# Nanobody design against acylphosphatase

The surface that the nanobody covers on this bacterial acylphosphatase is a helical face of aromatic and arginine side chains, bordered by a strand, a glycine-rich loop and a loop carrying a tryptophan.

Target sequence: MNTVHQHIIVIGLVQGVGFRYFAVMQARRLGIAGWVRNRRDGSVEVDAQGDDEAVDAFVSALRQGPRWAEVQQVKVTDLAVDDGILYGFSVRAD

Starting nanobody: EVQLVESGGGLVQPGGSLRLSCAASGFTGPIYAMGWFRQAPGQEREFVALILSDGGNTDYSDSARGRFTISRDNAKNTVYLQMNSLKPEDTGVYFCAADTGGGFFFGLGGAYWGQGTQVTVSS

Structure prediction before any mutation:
């Protein structure tokens, strides 16, 4: 059991297509803690912490996206595990 | 029997307003999100707005943001779409949808859909 913390930028036609709802539902299903928000540049920014296999599955889901999204690129950066991030996944203010 | 019943569509002039309603009944489990989608003739159904049941979090398509407001009346188990500053481009059939968590992202099995209500914006 290994905890990982990742910063994720999703690029493409990904805003205004229900992407943040999709991310919340996937995170709840997989036990991911963190948040999602829309960025002004049109990308979706995600902070995700959880079990390494669960985070891998979550990132794979983000690469697919909801039906109306067109995901072109997903940039993943590893971060230090944050002991303050323990539970819950939410939409953060833009 | 699970039902989603839309109402409130109609003919309106550009710049006008309409309020759509969607009454949900017959659900035996939780509804995690409800939303509105629309379909213009010859086009695919597109996302308009959604509201999560557990916190009132909302999301809007770019075309809806700033003009449309989704809201929920938990006492009546009803979701509304207030549409202001309507444009001819908003013309289409508006569908209510409910996601019970097993349907994966509206439009995949396990999502429930209403029959739709026509909105026509024309001078």
């Amino acid at each position: 059991m290994n905890t990982v913390h990742q910063h994720i930028i999703v690029i493409g036609l990904v805003q205004g297509v229900g992407f943040r709802y999709f991310a919340v539902m996937q995170a709840r299903r997989l036990g991911i803690a963190g948040w999602v928000r829309n960025r002004r540049d049109g990308s979706v920014e995600v902070d995700a912490q959880g079990d390494d296999e669960a985070v891998d599955a979550f990132v794979s889901a983000l690469r697919q996206g909801p039906r109306w999204a067109e995901v072109q690129q997903v940039k993943v950066t590893d971060l230090a595990v944050d002991d303050g991030i323990l539970y819950g996944f939410s939409v953060r203010a833009d | 029997e699970v039902q989603l019943v839309e109402s409130g569509g109609g003919l309106v002039q550009p710049g006008g307003s309409l309020r759509l309603s969607c009454a949900a009944s017959g659900f035996t489990g939780p509804i995690y999100a409800m939303g509105w989608f629309r379909q213009a003739p010859g086009q695919e159904r597109e996302f308009v707005a959604l509201i999560l049941s557990d916190g009132g979090n909302t999301d809007y398509s770019d075309s809806a943001r700033g003009r449309f407001t989704i809201s929920r009346d938990n006492a009546k188990n009803t979701v509304y779409l207030q549409m202001n500053s309507l444009k001819p481009e908003d013309t289409g059939v508006y569908f209510c949808a409910a996601d019970t968590g097993g349907g994966f992202f509206f439009g995949l099995g396990g999502a429930y859909w209403g029959q739709g209500t026509q909105v026509t914006v024309s001078s």

All structures and outcomes here are computed, and none is measured. Each step mutates the template, meaning the best design so far. Numbering is sequential along each chain, without an antibody scheme, and residues belong to the binder unless marked as the target's.

Step 1. The D59W+G107W variant underperforms the starting template in predicted binding. It puts bulky tryptophans into CDR2 and CDR3. Neither design can be placed reliably on the target, so contacts cannot explain the loss.

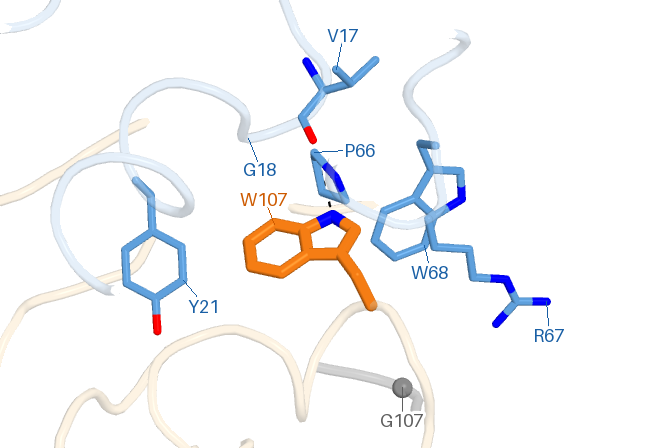
G107W near target Y21, R67 and W68, with the old binder laid onto the new pose (old side chain gray, new orange, target residues blue). In every panel, a dashed line is a polar contact in that particular model; the discussion ignores those that don't recur across predictions.

Step 2. For D99L+F106I, the predicted consequence for complex formation is a loss. CDR3 trades an acid and an aromatic ring for branched aliphatic side chains. The binding mode remains uncertain, leaving the cause unknown.

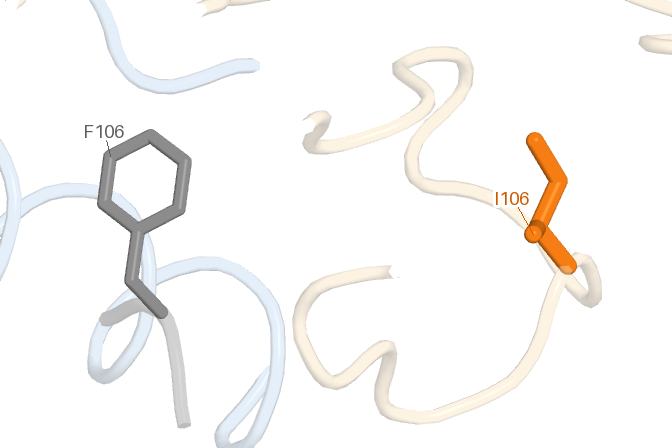
F106I, with the old binder laid onto the new pose and no target residue close enough to draw.

Step 3. Incorporating L52M+N57D is expected to boost affinity greatly, and this variant becomes the template. The binder now has a well-defined pose, with CDR2's M52 lying against target R20, Y21 and V91, and D57 against target V91. Flexible methionine may fit here better than branched leucine, and an added acid may suit the arginine-rich surface, but the two effects cannot be separated.

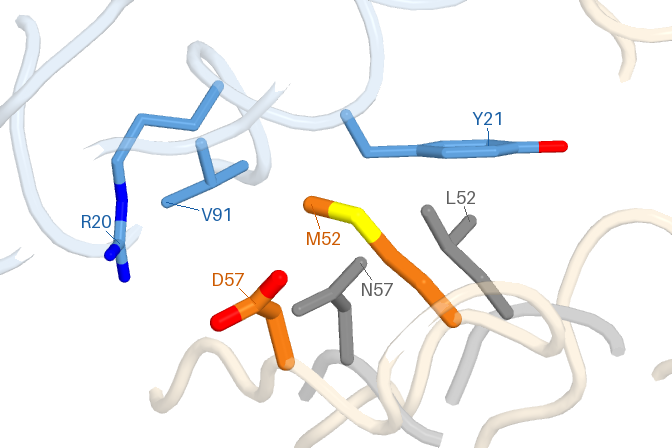
L52M+N57D with target R20, Y21 and V91.

Step 4. Next to the template, the A33L+F106L variant is predicted to bind far worse. In CDR1, small A33 sits against target Y21, whereas L33 meets target M25. L106 keeps target F22 and adds target Q64. M52 and D57 both leave target V91, and binder R65 approaches the like-charged target R20. The larger side chain at 33 may be pushing the binder out of register.

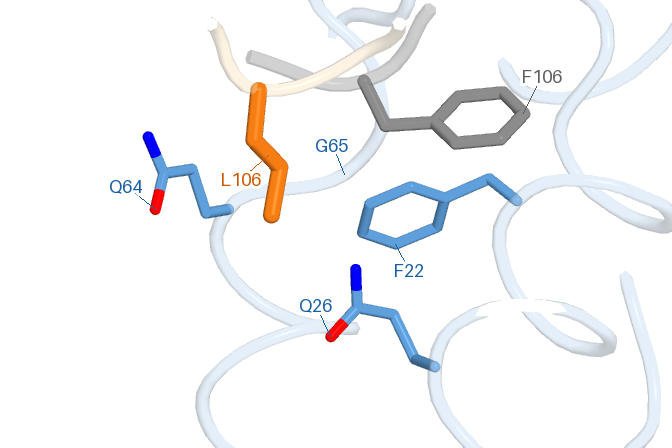
F106L with target F22, Q26, Q64 and G65, the old binder laid onto the new pose.

Step 5. The L50W+D57W variant greatly underperforms the template in modelled binding. In CDR2, W50 still touches target Y21, and W57 reaches target R20 and Y21 as well as V91. However, Y32 loses target Y21, and D59 loses its hydrogen bond and packing with target G18. The large rings seem to displace useful neighbouring contacts.

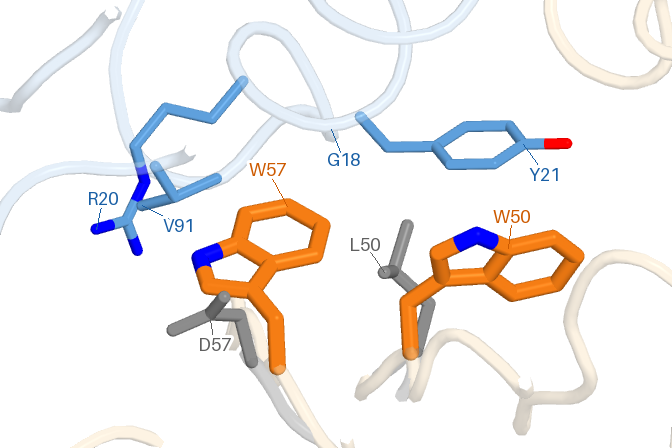
L50W+D57W with target G18, R20, Y21 and V91.

Step 6. Y32D+G102A makes essentially no difference to predicted complex formation, and the template stays. D32 touches target Y21 and M25 as the tyrosine does, suggesting that this CDR1 position needs no ring. In CDR3, G102 only grazes those two residues and A102 makes no lasting contact. D59 also stops packing against target G18, at no evident net cost.

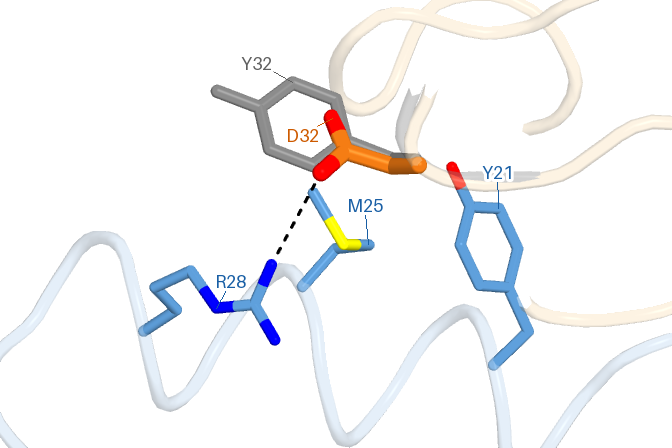
Y32D with target Y21, M25 and R28.

Step 7. Incorporating Y32L+D99G is expected to reduce affinity sharply. In the template, Y32 rests on target Y21 and M25, while CDR3's D99 touches target Y21 and hydrogen-bonds to it. The variant has no reliable pose. Since position 32 tolerates losing its ring in step 6, removal of the D99 side chain is the likelier cause.

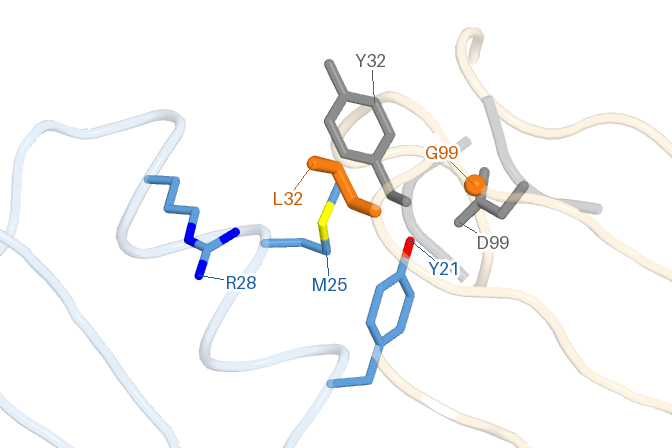
Y32L+D99G with target Y21, M25 and R28.

Step 8. Next to the template, D59S+F106L is predicted to bind far worse. D59 hydrogen-bonds to the backbone of target G18 and forms a salt bridge with target R20, while F106 leans on target F22. The variant cannot be placed with confidence. Short, neutral serine cannot replace the salt bridge, though the leucine may share the blame.

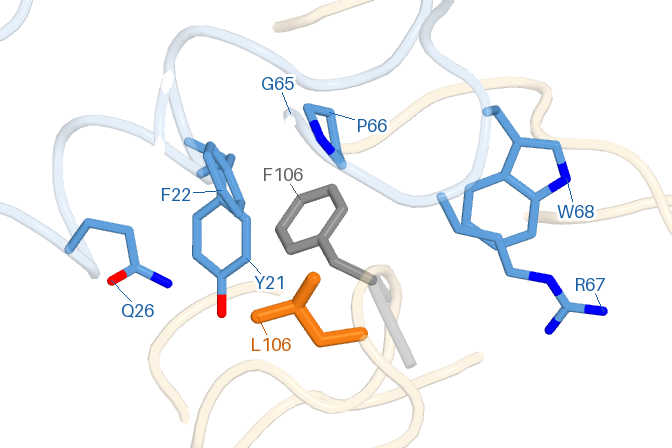
F106L with target Y21, F22, P66 and W68.

Step 9. The D99R+G102Y variant falls far below the template in computed binding and has no settled pose. A long, positive side chain replaces the acid bonded to target Y21, and a large ring replaces a glycine that skims target Y21 and M25. Crowding and repulsion from the target's arginines are both plausible.

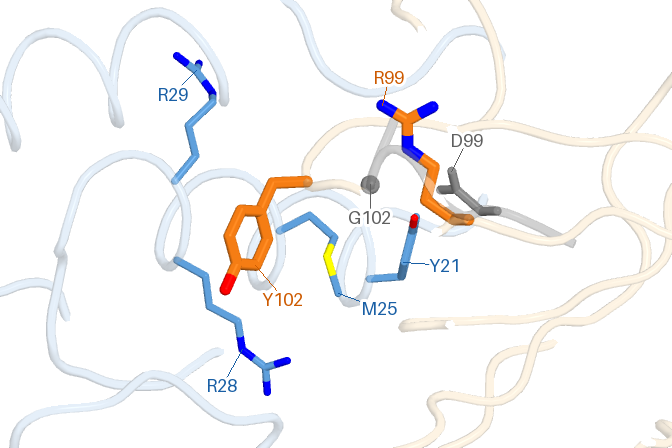
D99R+G102Y with target Y21, M25, R28 and R29.

Step 10. For T58A+F106L, the modelled effect on complex formation is a loss. A58 in CDR2 keeps the backbone hydrogen bond to target R20, and L106 still meets target F22. With the same partners in place, the contacts do not explain the decline.

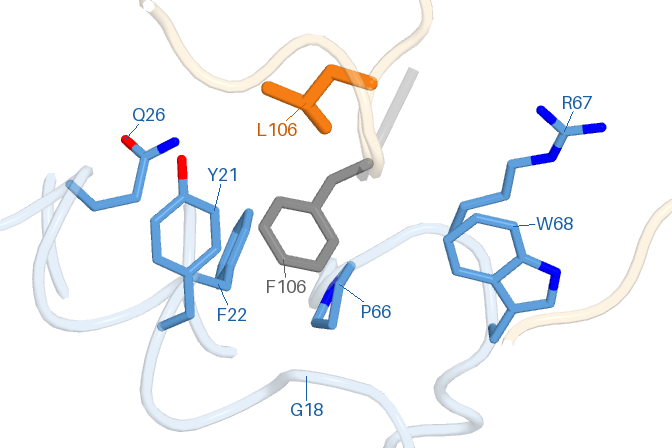
F106L with target G18, Y21, F22 and W68.

Step 11. Incorporating Y32N+F104K is expected to boost affinity, and this variant becomes the template. N32 keeps target Y21 but releases target M25. Position 104 in CDR3 has no stable target contact before or after, while F105 takes over target F22 from F106. Lysine may suit a position away from the target and let the loop resettle, although neither mutation is tested alone.

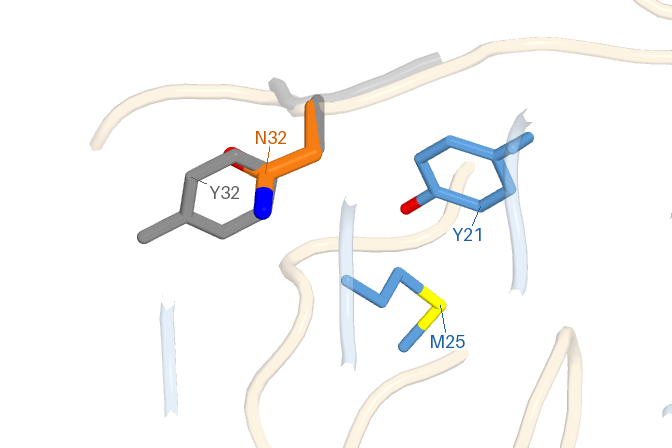
Y32N with target Y21 and M25.

Step 12. Next to the new template, D59L+D99F is predicted to bind far worse, and its pose becomes uncertain. Leucine cannot reproduce D59's hydrogen bond to target G18 or its salt bridge with target R20. Phenylalanine adds bulk where D99 meets target Y21. Hydrophobic side chains appear to be poor substitutes for this pair of acids.

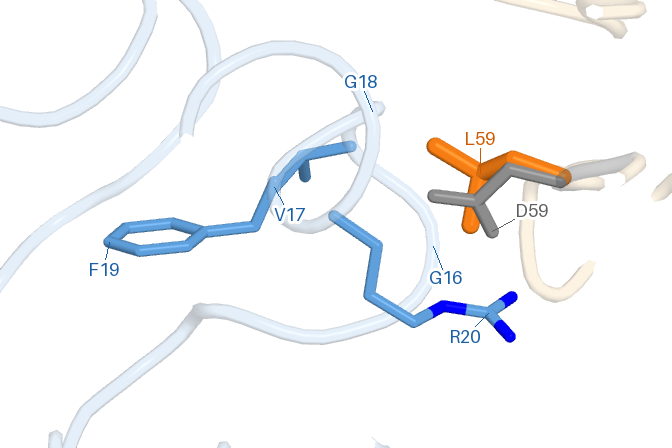
D59L with target G16 through R20, the variant laid onto the earlier design's pose.

Step 13. The K104Y+F106L variant underperforms the template in predicted binding. Position 104 still has no steady partner, and L106 adds target W68 to its contact with target Y21. In the framework, however, E44 loses its salt bridge with target R67 and F47 leaves target W68, which may outweigh the new contact.

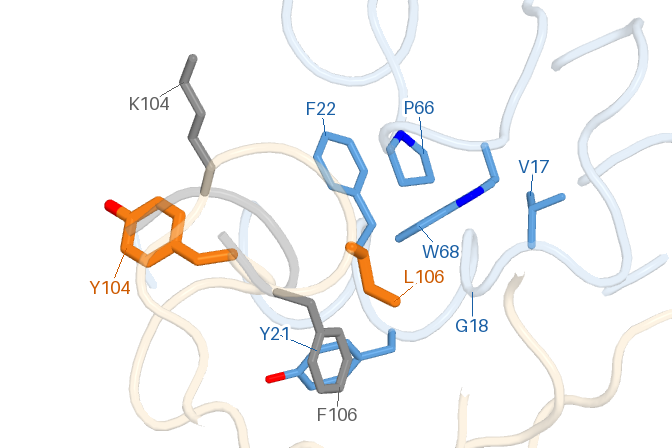
K104Y+F106L with target Y21, F22, P66 and W68.

Step 14. F106L+L108G brings a loss in computed complex formation. Beyond target Y21, L106 now reaches target G18, F22 and P66, and its backbone hydrogen-bonds to that of target R67. Position 108, previously free, just brushes that arginine. Meanwhile F105 loses target G18, F22 and P66, so leucine seems to take over a patch that the ring fills better.

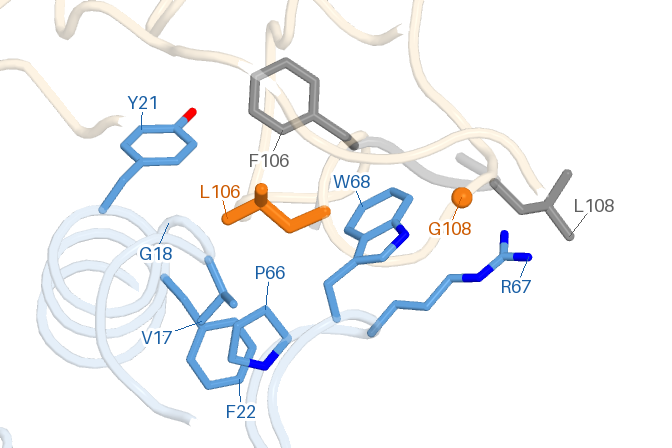
F106L+L108G with target G18, Y21, F22, P66 and R67.

Step 15. Incorporating K104Y+L108G is expected to reduce affinity. Neither CDR3 position holds a steady target contact before or after, so contacts offer no explanation. An indirect effect on the loop's shape or flexibility is possible.

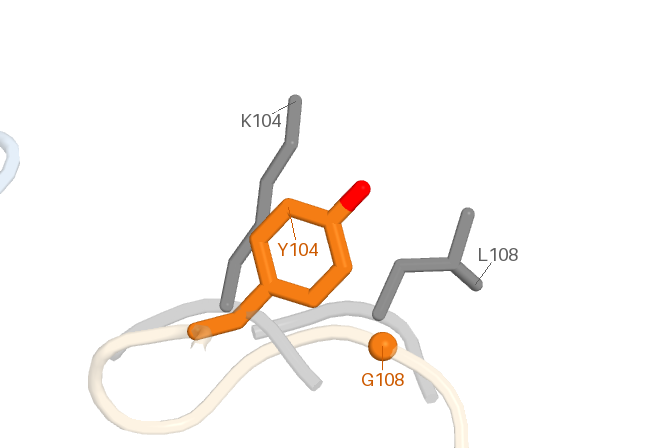
K104Y+L108G, with no target residue close enough to draw.

Step 16. Next to the template, G55S+K104Y is predicted to bind worse. Neither 55 in CDR2 nor 104 engages the target steadily in either design. Elsewhere N32 gains target M25, but E44 loses its salt bridge with target R67, D59 its packing against target G18, and F105 its contact with target F22. The cost therefore looks indirect.

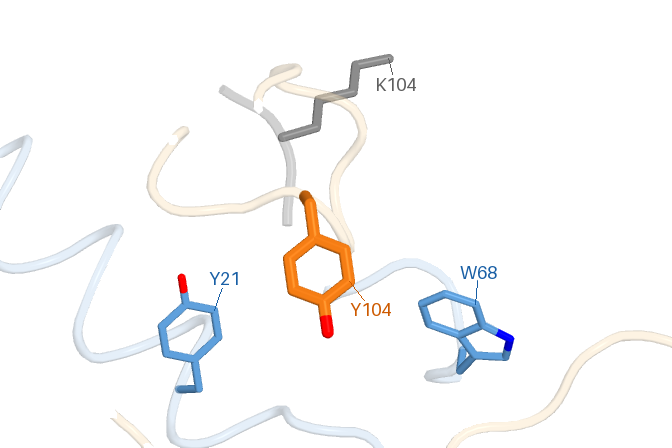
K104Y with target Y21 and W68.

The best design overall comes from step 11 and carries Y32N+L52M+N57D+F104K. It is predicted to bind far better than the start, with a confidently modelled interface.

Final nanobody: EVQLVESGGGLVQPGGSLRLSCAASGFTGPINAMGWFRQAPGQEREFVALIMSDGGDTDYSDSARGRFTISRDNAKNTVYLQMNSLKPEDTGVYFCAADTGGGKFFGLGGAYWGQGTQVTVSS

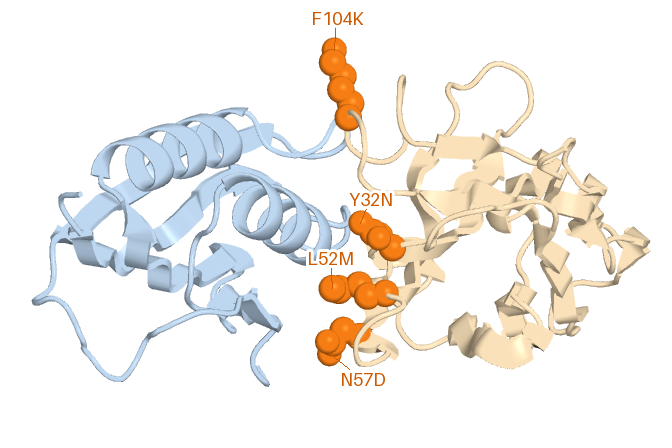
The final complex, with the target pale blue, the binder pale orange and side chains that differ from the start as orange spheres.

The predictions favor a binder that surrounds target Y21, here with N32, A33, L50, M52, D99, F105 and F106. They favor a small side chain at 33 and medium-sized hydrophobic ones at 50 and 52, while 32 accepts a compact polar residue. M52 and D57, which together give the largest predicted gain, cover target V91. Aromatic F105 spans target G18, Y21, F22, M25, P66 and W68, and framework F37 and F47 also meet target W68.

Around this core, the predictions favor acids facing the arginines: D59 with target R20, D54 with target R28 and E44 with target R67. They disfavor every variant that replaces D59, D99 or F106, adds bulk at 33 or at 50 and 57, or carries K104Y or L108G, although each of these mutations is tried only in a pair. Above all, they favor keeping the existing salt bridges and aromatic packing over adding contacts that displace them.